# Mutating a minibinder against a tubulin GTPase domain

A phenylalanine projects from a helix into the binding site on this target, a tubulin/FtsZ GTPase domain-containing protein from bony vertebrates. Beside it runs a β-strand with backbone groups available for pairing. The binder was a 64-residue miniprotein. No design was made or assayed, so all structures and outcomes here are computed.

Target sequence: MREIVHIQAGQCGNQIGAKFWEVISDEHGIDPTGTYHGDSDLQLDRISVYYNEATGGKYVPRAILVDLEPGTMDSVRSGPFGQIFRPDNFVFGGWNKALVTV

Starting binder: RRIIIIVNADGASSEEEIERILQEHLRKTREAEDILLNGDDDDDPEIIQITASSDEILRLLLNQ

In silico complex, binder last:
Amino acid sequence: MREIVHIQAGQCGNQIGAKFWEVISDEHGIDPTGTYHGDSDLQLDRISVYYNEATGGKYVPRAILVDLEPGTMDSVRSGPFGQIFRPDNFVFGGWNKALVTV
Amino acid sequence: RRIIIIVNADGASSEEEIERILQEHLRKTREAEDILLNGDDDDDPEIIQITASSDEILRLLLNQ
Repeated sequence: MREIVHIQAGQCGNQIGAKFWEVISDEHGIDPTGTYHGDSDLQLDRISVYYNEATGGKYVPRAILVDLEPGTMDSVRSGPFGQIFRPDNFVFGGWNKALVTV
Repeated sequence: RRIIIIVNADGASSEEEIERILQEHLRKTREAEDILLNGDDDDDPEIIQITASSDEILRLLLNQ
């Protein structure tokens, strides 16, 4: 499987990551609920590089969000694409489980 | 065939610096995509780090 996993760490790293996923999701036709609405086979061909397909046909970013401050998590989740991230990928320690699920 | 890209911007406090790091993150990610899609496993980087300050997170990851 050809995959890119993105780790975003700290307040600024997670701010950058949130903006990154807005850009990537727009490019691949993925809305904030994880649903593909594009009409391009090129988008579909590349989604699996950036997203894992979850139950119900939803696309979930291959992202691990490392939060050293609790307020960072709240900020990300309240942003435009904040609900697209898999809750298990928010990490305060122990990264091995998140690396499996992404 | 998994590339890991890490962004850690401890110390990034200005909007200009955040935007610069975002553009570098996008560039490196698109570069990594091209490497993966070409199917050349011999030269695939396993970890790419983009940081403004610290690689402490990378060390924690590598110690797992």

In the starting model, the binder's first strand paired with target Glu3, Val5, Ile7 and Ala9. Its first helix covered target Ile16, Phe20, Val23 and Ile24 and formed salt bridges with target Lys19, Glu27 and Arg46. Each step mutated the baseline, the best design up to that point, and was compared with it.

## Step 1: Ile57Phe

The Ile57Phe variant was predicted to bind the target about equally well. In the binder's second helix, isoleucine had touched target Ala9, and the larger ring also reached target Leu68 and Trp95. The extra contact brought no evident benefit, and isoleucine stayed.

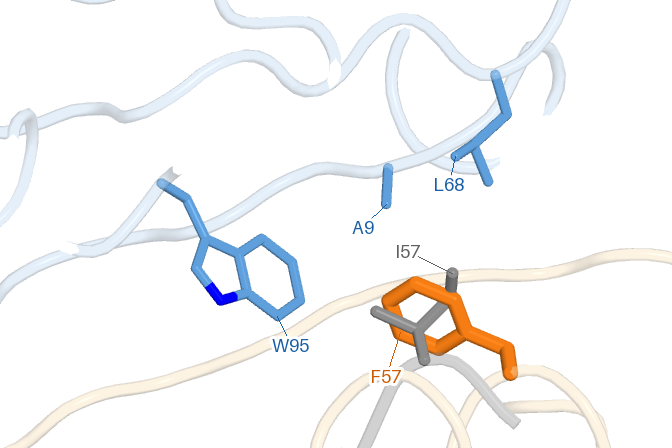
Ile57Phe near target Ala9, Leu68 and Trp95, with the old side chain gray, the new one orange and target residues blue. In every panel, a dashed line is a polar contact in that particular model; the text goes by what most predictions agree on, which may be fewer bonds.

## Step 2: Glu46Ile

Honestly, the Glu46Ile mutant looked like a wash in the calculations. Neither side chain at this position in the binder's second strand held a steady contact with the target, which may explain why removing the charge mattered little. The baseline was unchanged.

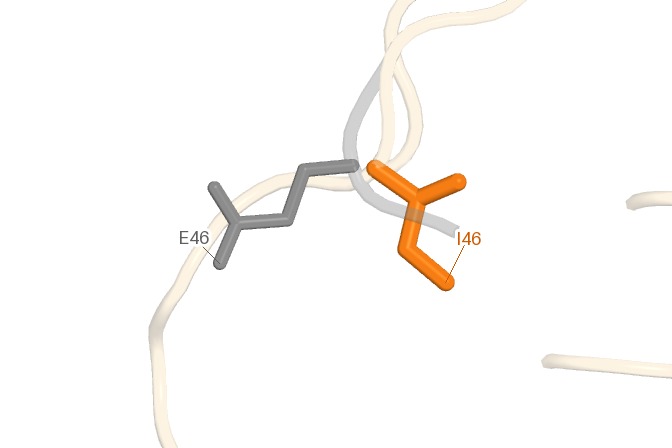
Glu46Ile, with no target residue close enough to draw.

## Step 3: Ile6Thr

The Ile6Thr variant was a keeper, predicted to bind the target better. Isoleucine in the binder's first strand had rested on target Ile7, whereas threonine made no lasting contact. The pose shifted: binder Arg1 and Arg2 let go of target Glu3, while Ile47 in the binder's second strand met target Ile4 and paired with the backbone of target Val5.

The second strand now lay along the target's strand. Threonine suits β-structure but is less hydrophobic than isoleucine, so it may have made the first strand a less attractive partner. This variant became the baseline.

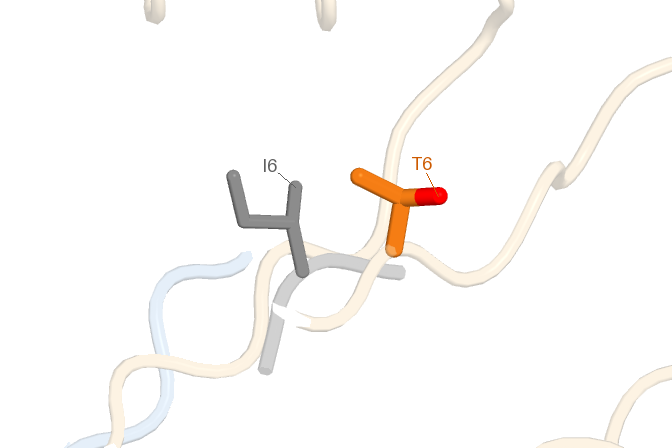
Ile6Thr, with the old binder overlaid on the new pose and no target residue within drawing range.

## Step 4: His25Tyr

Our calculations indicated that His25Tyr disfavored complex formation with the target. Histidine in the binder's first helix had nestled against target Ile16 and Phe20. Tyrosine kept Phe20 and hydrogen-bonded to target His6 but left Ile16, and binder Ile47 lost its strand pairing as the pose moved. The longer side chain may have crowded the space beside the paired strands. Histidine was retained.

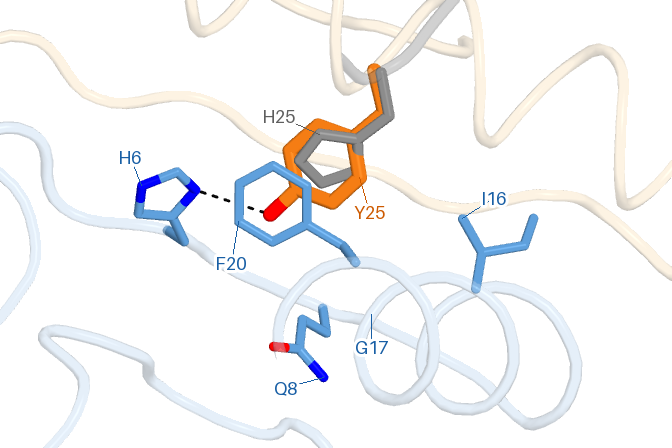
His25Tyr among target His6, Gln8, Ile16 and Phe20.

## Step 5: Glu33Trp

Swapping in Glu33Trp left a weaker predicted binder. Glutamate in the binder's first helix had formed a salt bridge with target Arg46 and a hydrogen bond with target Tyr50. Tryptophan lay against target Arg46 and Val49 but made neither polar bond, suggesting that bulk could not replace a well-placed carboxylate. It was discarded.

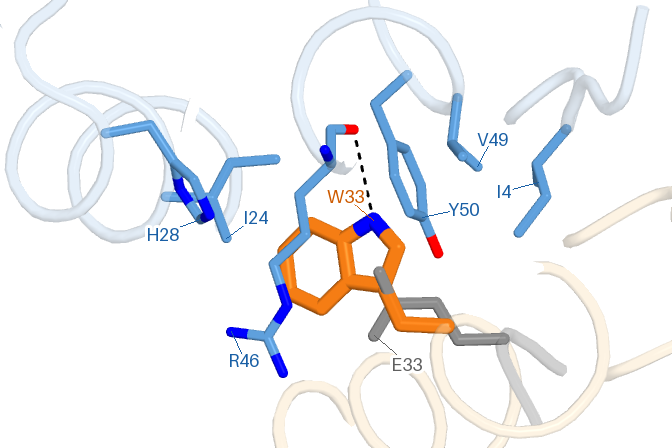
Glu33Trp beside target Arg46, Val49 and Tyr50.

## Step 6: Asp42Glu/Glu46Ile

The Asp42Glu/Glu46Ile variant probably bound about as well as the baseline, according to the model. Binder positions 42, in a loop, and 46, in the second strand, had no persistent target contact before or after. Binder Leu60 slipped off target Trp95 without apparent cost. Neither mutation was adopted.

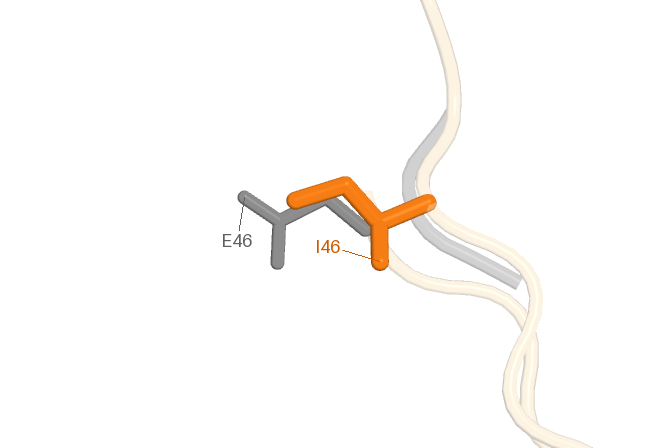
Glu46Ile from the double mutant, with no target residue near enough to show.

## Step 7: Glu33Arg/Ala52Gly

The Glu33Arg/Ala52Gly mutant looked like a step backward in predicted binding. Binder Arg33 kept the hydrogen bond to target Tyr50 and found a salt bridge with target Glu27, but put positive charge beside target Arg46. In the second strand, Gly52 only grazed target Ala9, which the alanine methyl had leaned on. The pose shifted, and either charge repulsion or lost packing could have been responsible. The baseline stood.

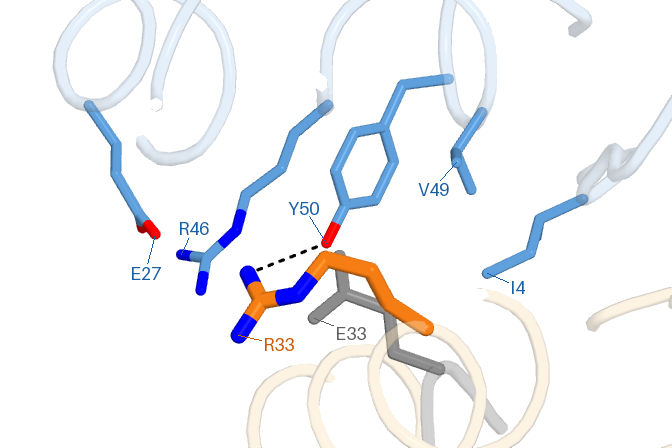
Glu33Arg near target Glu27, Arg46, Val49 and Tyr50.

## Step 8: Ile47Trp

The Ile47Trp variant was dropped, with weaker binding predicted. Like isoleucine, tryptophan in the binder's second strand touched target Ile4 and paired with the backbone of target Val5. The contacts did not explain the loss, though a compact, β-branched side chain may suit this strand better.

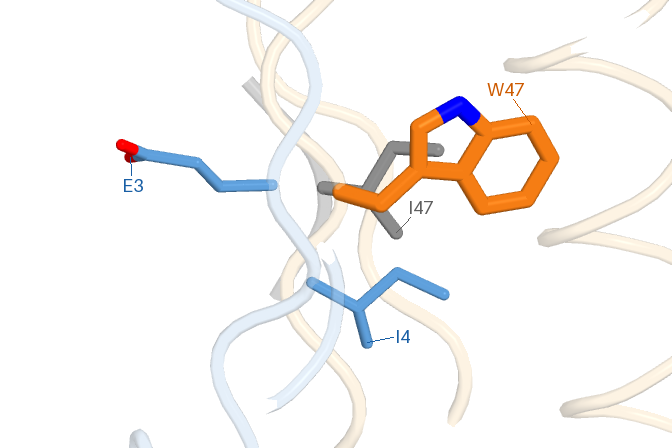
Ile47Trp next to target Glu3 and Ile4.

## Step 9: Glu33Trp/Gln64Val

Calculations indicated that Glu33Trp/Gln64Val disfavored the complex. Binder Trp33 spread across target His28, Arg46, Val49 and Tyr50, again without glutamate's polar bonds. At the binder's C-terminus, valine gave up glutamine's faint contact with target Trp95. Glu33Trp alone had already fared worse, so valine's own effect was unclear. Both were set aside.

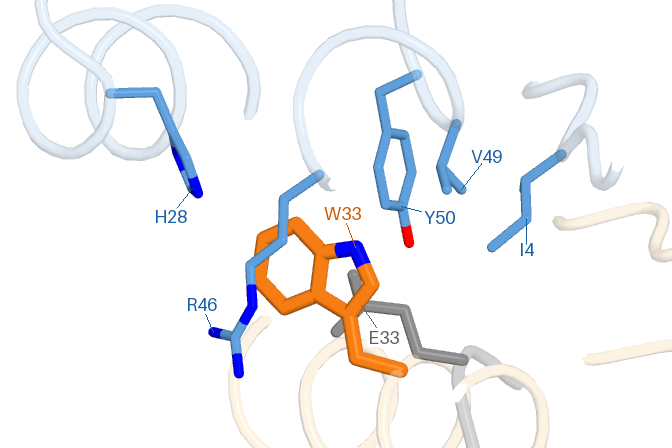
Glu33Trp from the double mutant, against target His28, Arg46, Val49 and Tyr50.

## Step 10: Ile47Asn

Introducing Ile47Asn left a far weaker predicted binder. Asparagine lost both the packing on target Ile4 and the backbone pairing with target Val5. The pose shifted, and binder Arg1 and Arg2 returned to target Glu3, as in the starting model. A polar residue with low strand propensity probably could not hold the second strand in place. Isoleucine remained.

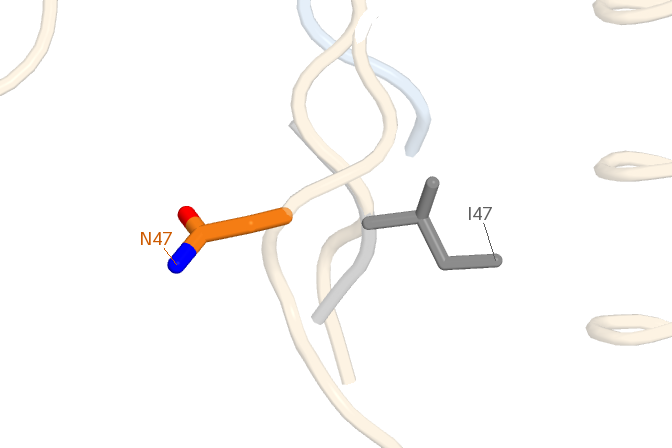
Ile47Asn, with the old binder overlaid on the new pose and no target residue close enough to draw.

## Step 11: Ala9His

The Ala9His variant was expected to bind the target less well. In the loop after the binder's first strand, alanine had touched target Cys12. Histidine added target Ile16, but binder Ile18 and His25 lost that same residue, and binder Ala12 left target Cys12. The ring seemingly displaced existing packing, and alanine was kept.

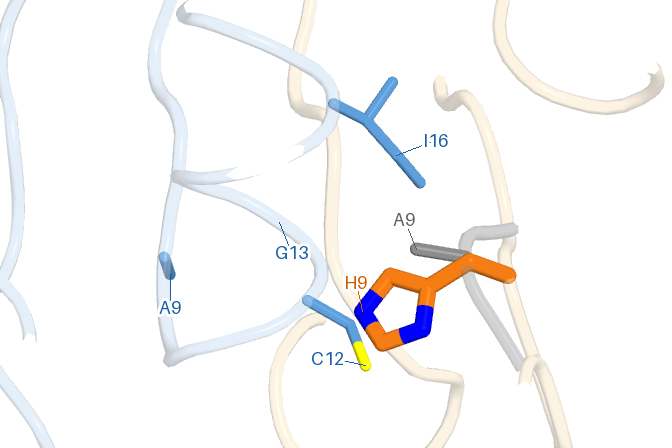
Ala9His near target Cys12, Gly13 and Ile16.

## Step 12: Gln49Gly

Frankly, the Gln49Gly mutant looked like a large setback in the model. Glutamine in the middle of the binder's second strand had paired with the backbone of target Val5 and Ile7 and lain against target His6. Glycine held none of these, and the pose changed. Glycine can form backbone hydrogen bonds, so its flexibility probably undermined the strand itself. It was rejected.

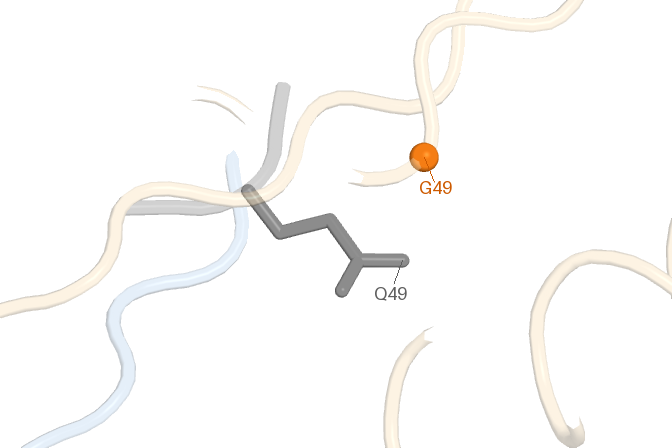
Gln49Gly, with the old binder superposed on the new pose and no target residue in range.

## Step 13: Leu26Phe/Thr51Ser

The Leu26Phe/Thr51Ser variant was discarded, with far weaker binding predicted. In the binder's first helix, Phe26 touched target Phe20, Val23 and Ile24, just as leucine had. Binder Ser51 lost threonine's backbone pairing with target Ile7 and Ala9 and its contact with target Ile16, and the pose moved. This hinted at a need for β-branching at 51, although neither mutation was tried alone.

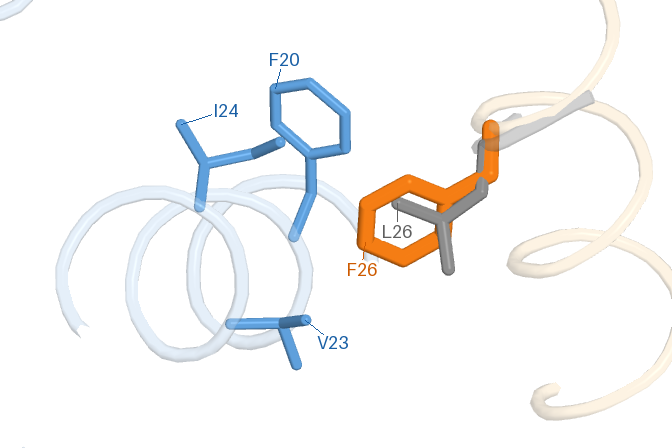
Leu26Phe against target Phe20, Val23 and Ile24.

## Step 14: Ile47Lys

Our calculations indicated that Ile47Lys strongly disfavored complex formation. Lysine held neither target Ile4 nor Val5, and in the shifted pose binder Gln49 also lost its pairing with target Val5. With tryptophan costing less than asparagine or lysine, position 47 appeared to need hydrophobicity first and a compact shape second. The baseline was kept.

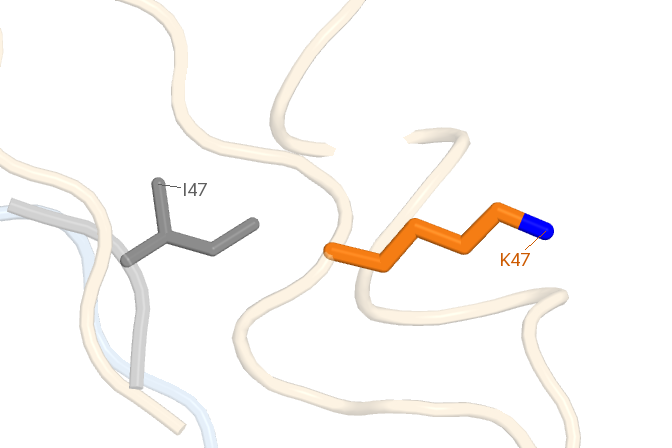
Ile47Lys, with the old binder overlaid on the new pose and no target residue nearby to draw.

## Step 15: Asp44Val

Substituting Asp44Val was predicted to weaken binding. Aspartate, in the loop before the binder's second strand, had touched target Met1 and formed a salt bridge with target Arg2. Valine did neither, and binder Ile47 came unpaired as the pose shifted. The charge may have tethered this end of the strand, and aspartate stayed.

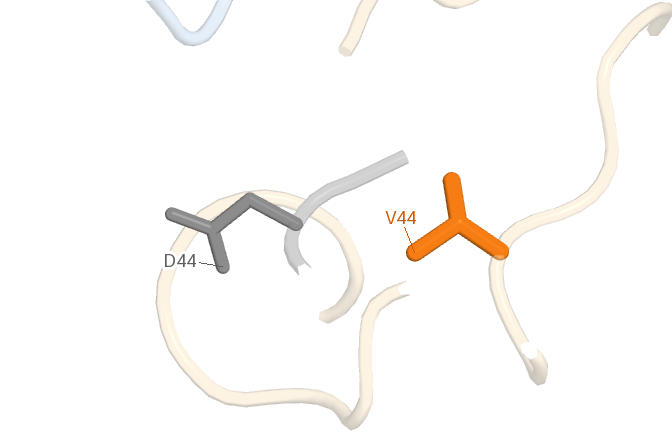
Asp44Val, with the old binder superposed on the new pose and no target residue close enough to show.

## Step 16: Ile50Met/Thr51Glu

The Ile50Met/Thr51Glu variant probably bound far worse, the calculations suggested. Binder Ile50 had packed against target Ile7, and Thr51 had paired with target Ile7 and Ala9 while touching Ile16. Neither replacement kept a steady contact in the altered pose. Losing adjacent β-branched residues may have destabilized the strand, though their separate effects were unresolved. Neither mutation was carried forward.

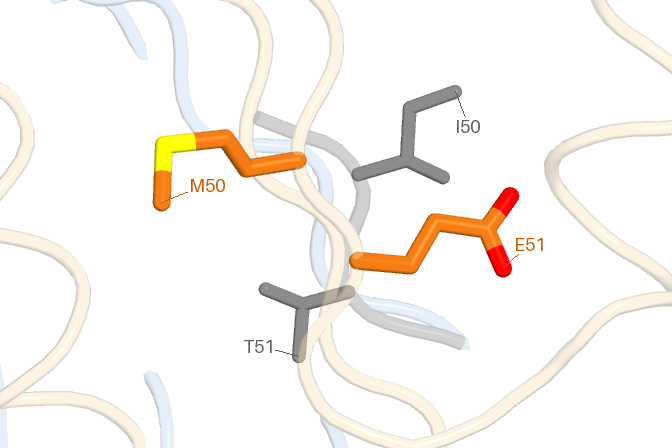
Ile50Met/Thr51Glu, with the old binder overlaid on the new pose and no target residue in drawing range.

## Step 17: Ile50His

The Ile50His mutant looked like a step backward in the predictions. Histidine lost the contact with target Ile7, the pose shifted, and binder Ile47 left target Ile4 and Val5. Since methionine had also lost Ile7, isoleucine's branched shape may have mattered along with its hydrophobicity. Isoleucine was retained.

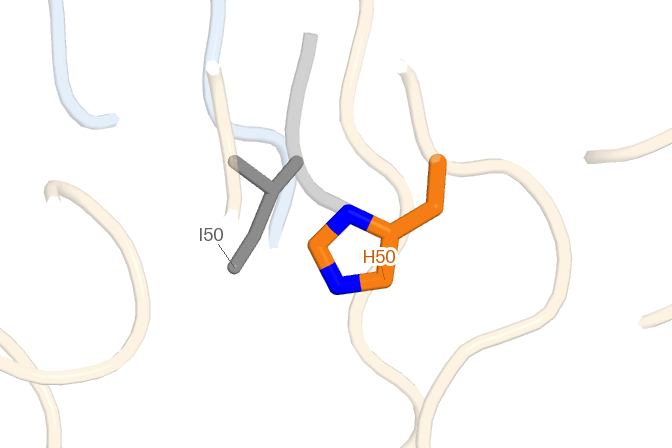
Ile50His, with the old binder superposed on the new pose and no target residue near enough to draw.

## Step 18: Asp34Glu/Leu36Ile

The Asp34Glu/Leu36Ile variant was a keeper, with stronger binding predicted. Both positions lay late in the binder's first helix, and residue 34 made no steady target contact in either form. Binder Ile36 kept leucine's packing on target Arg2, Glu3 and Ile4 and added target Val49, while losing a backbone hydrogen bond to target Arg2.

Elsewhere, binder Ile48 reached target Trp95 and Leu99, and binder Arg2 hydrogen-bonded to target Asn96. Better hydrophobic fit or glutamate's higher helix propensity could have helped, and neither was isolated. The pair entered the baseline.

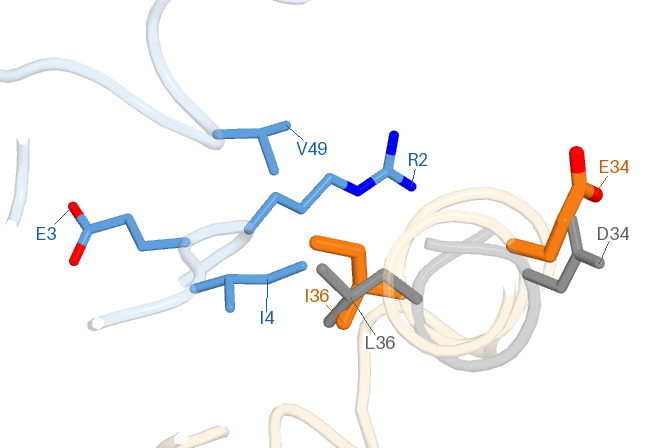
Asp34Glu/Leu36Ile with target Arg2, Glu3, Ile4 and Val49.

## Step 19: His25Tyr/Asp42Glu

Calculations indicated that His25Tyr/Asp42Glu strongly disfavored the complex. Binder Tyr25 again traded target Ile16 for His6, and binder Ile47 lost its pairing in a shifted pose. Loop position 42 stayed out of steady contact. Tyrosine was the likelier cause, given its earlier result alone, but Asp42Glu may have added to the loss. Neither was kept.

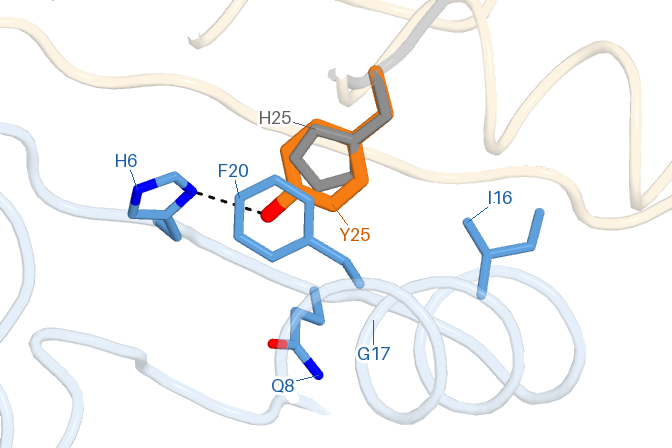
His25Tyr from the double mutant, among target His6, Gln8, Ile16 and Phe20.

## The resulting design

The best design was Ile6Thr/Asp34Glu/Leu36Ile. It was predicted to bind far better than the starting binder, and its interface was modelled with confidence.

Final binder: RRIIITVNADGASSEEEIERILQEHLRKTREAEEIILNGDDDDDPEIIQITASSDEILRLLLNQ

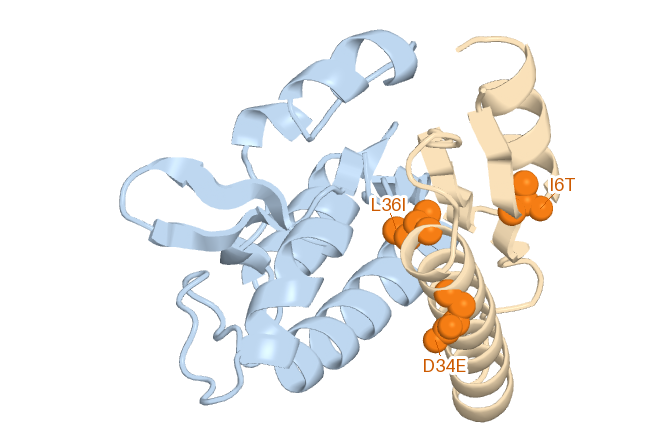
The final complex, with the target pale blue, the binder pale orange and side chains that differ from the start as orange spheres.

## What this target wants from a binder

The predictions favored a binder whose second strand paired with target Val5, Ile7 and Ala9. That strand did best with isoleucine at 47 and 50 facing target Ile4 and Ile7, glutamine rather than glycine at 49, and threonine at 51. Threonine at binder position 6 appeared to encourage this arrangement.

Along the first helix, the favored design placed His25 and Leu26 against target Phe20, Glu33 against target Arg46 and Tyr50, and Ile36, introduced together with Glu34, against target Ile4 and Val49. An acidic residue at binder position 44 was preferred near the target's N-terminus.

The calculations argued against polar or bulky replacements for binder Ile47, histidine at 50, larger rings at 9 and 25, and removing the negative charge at 33 or 44. Extra contacts alone did not assure a predicted gain, and the largest predicted losses all came with disrupted pairing of the second strand.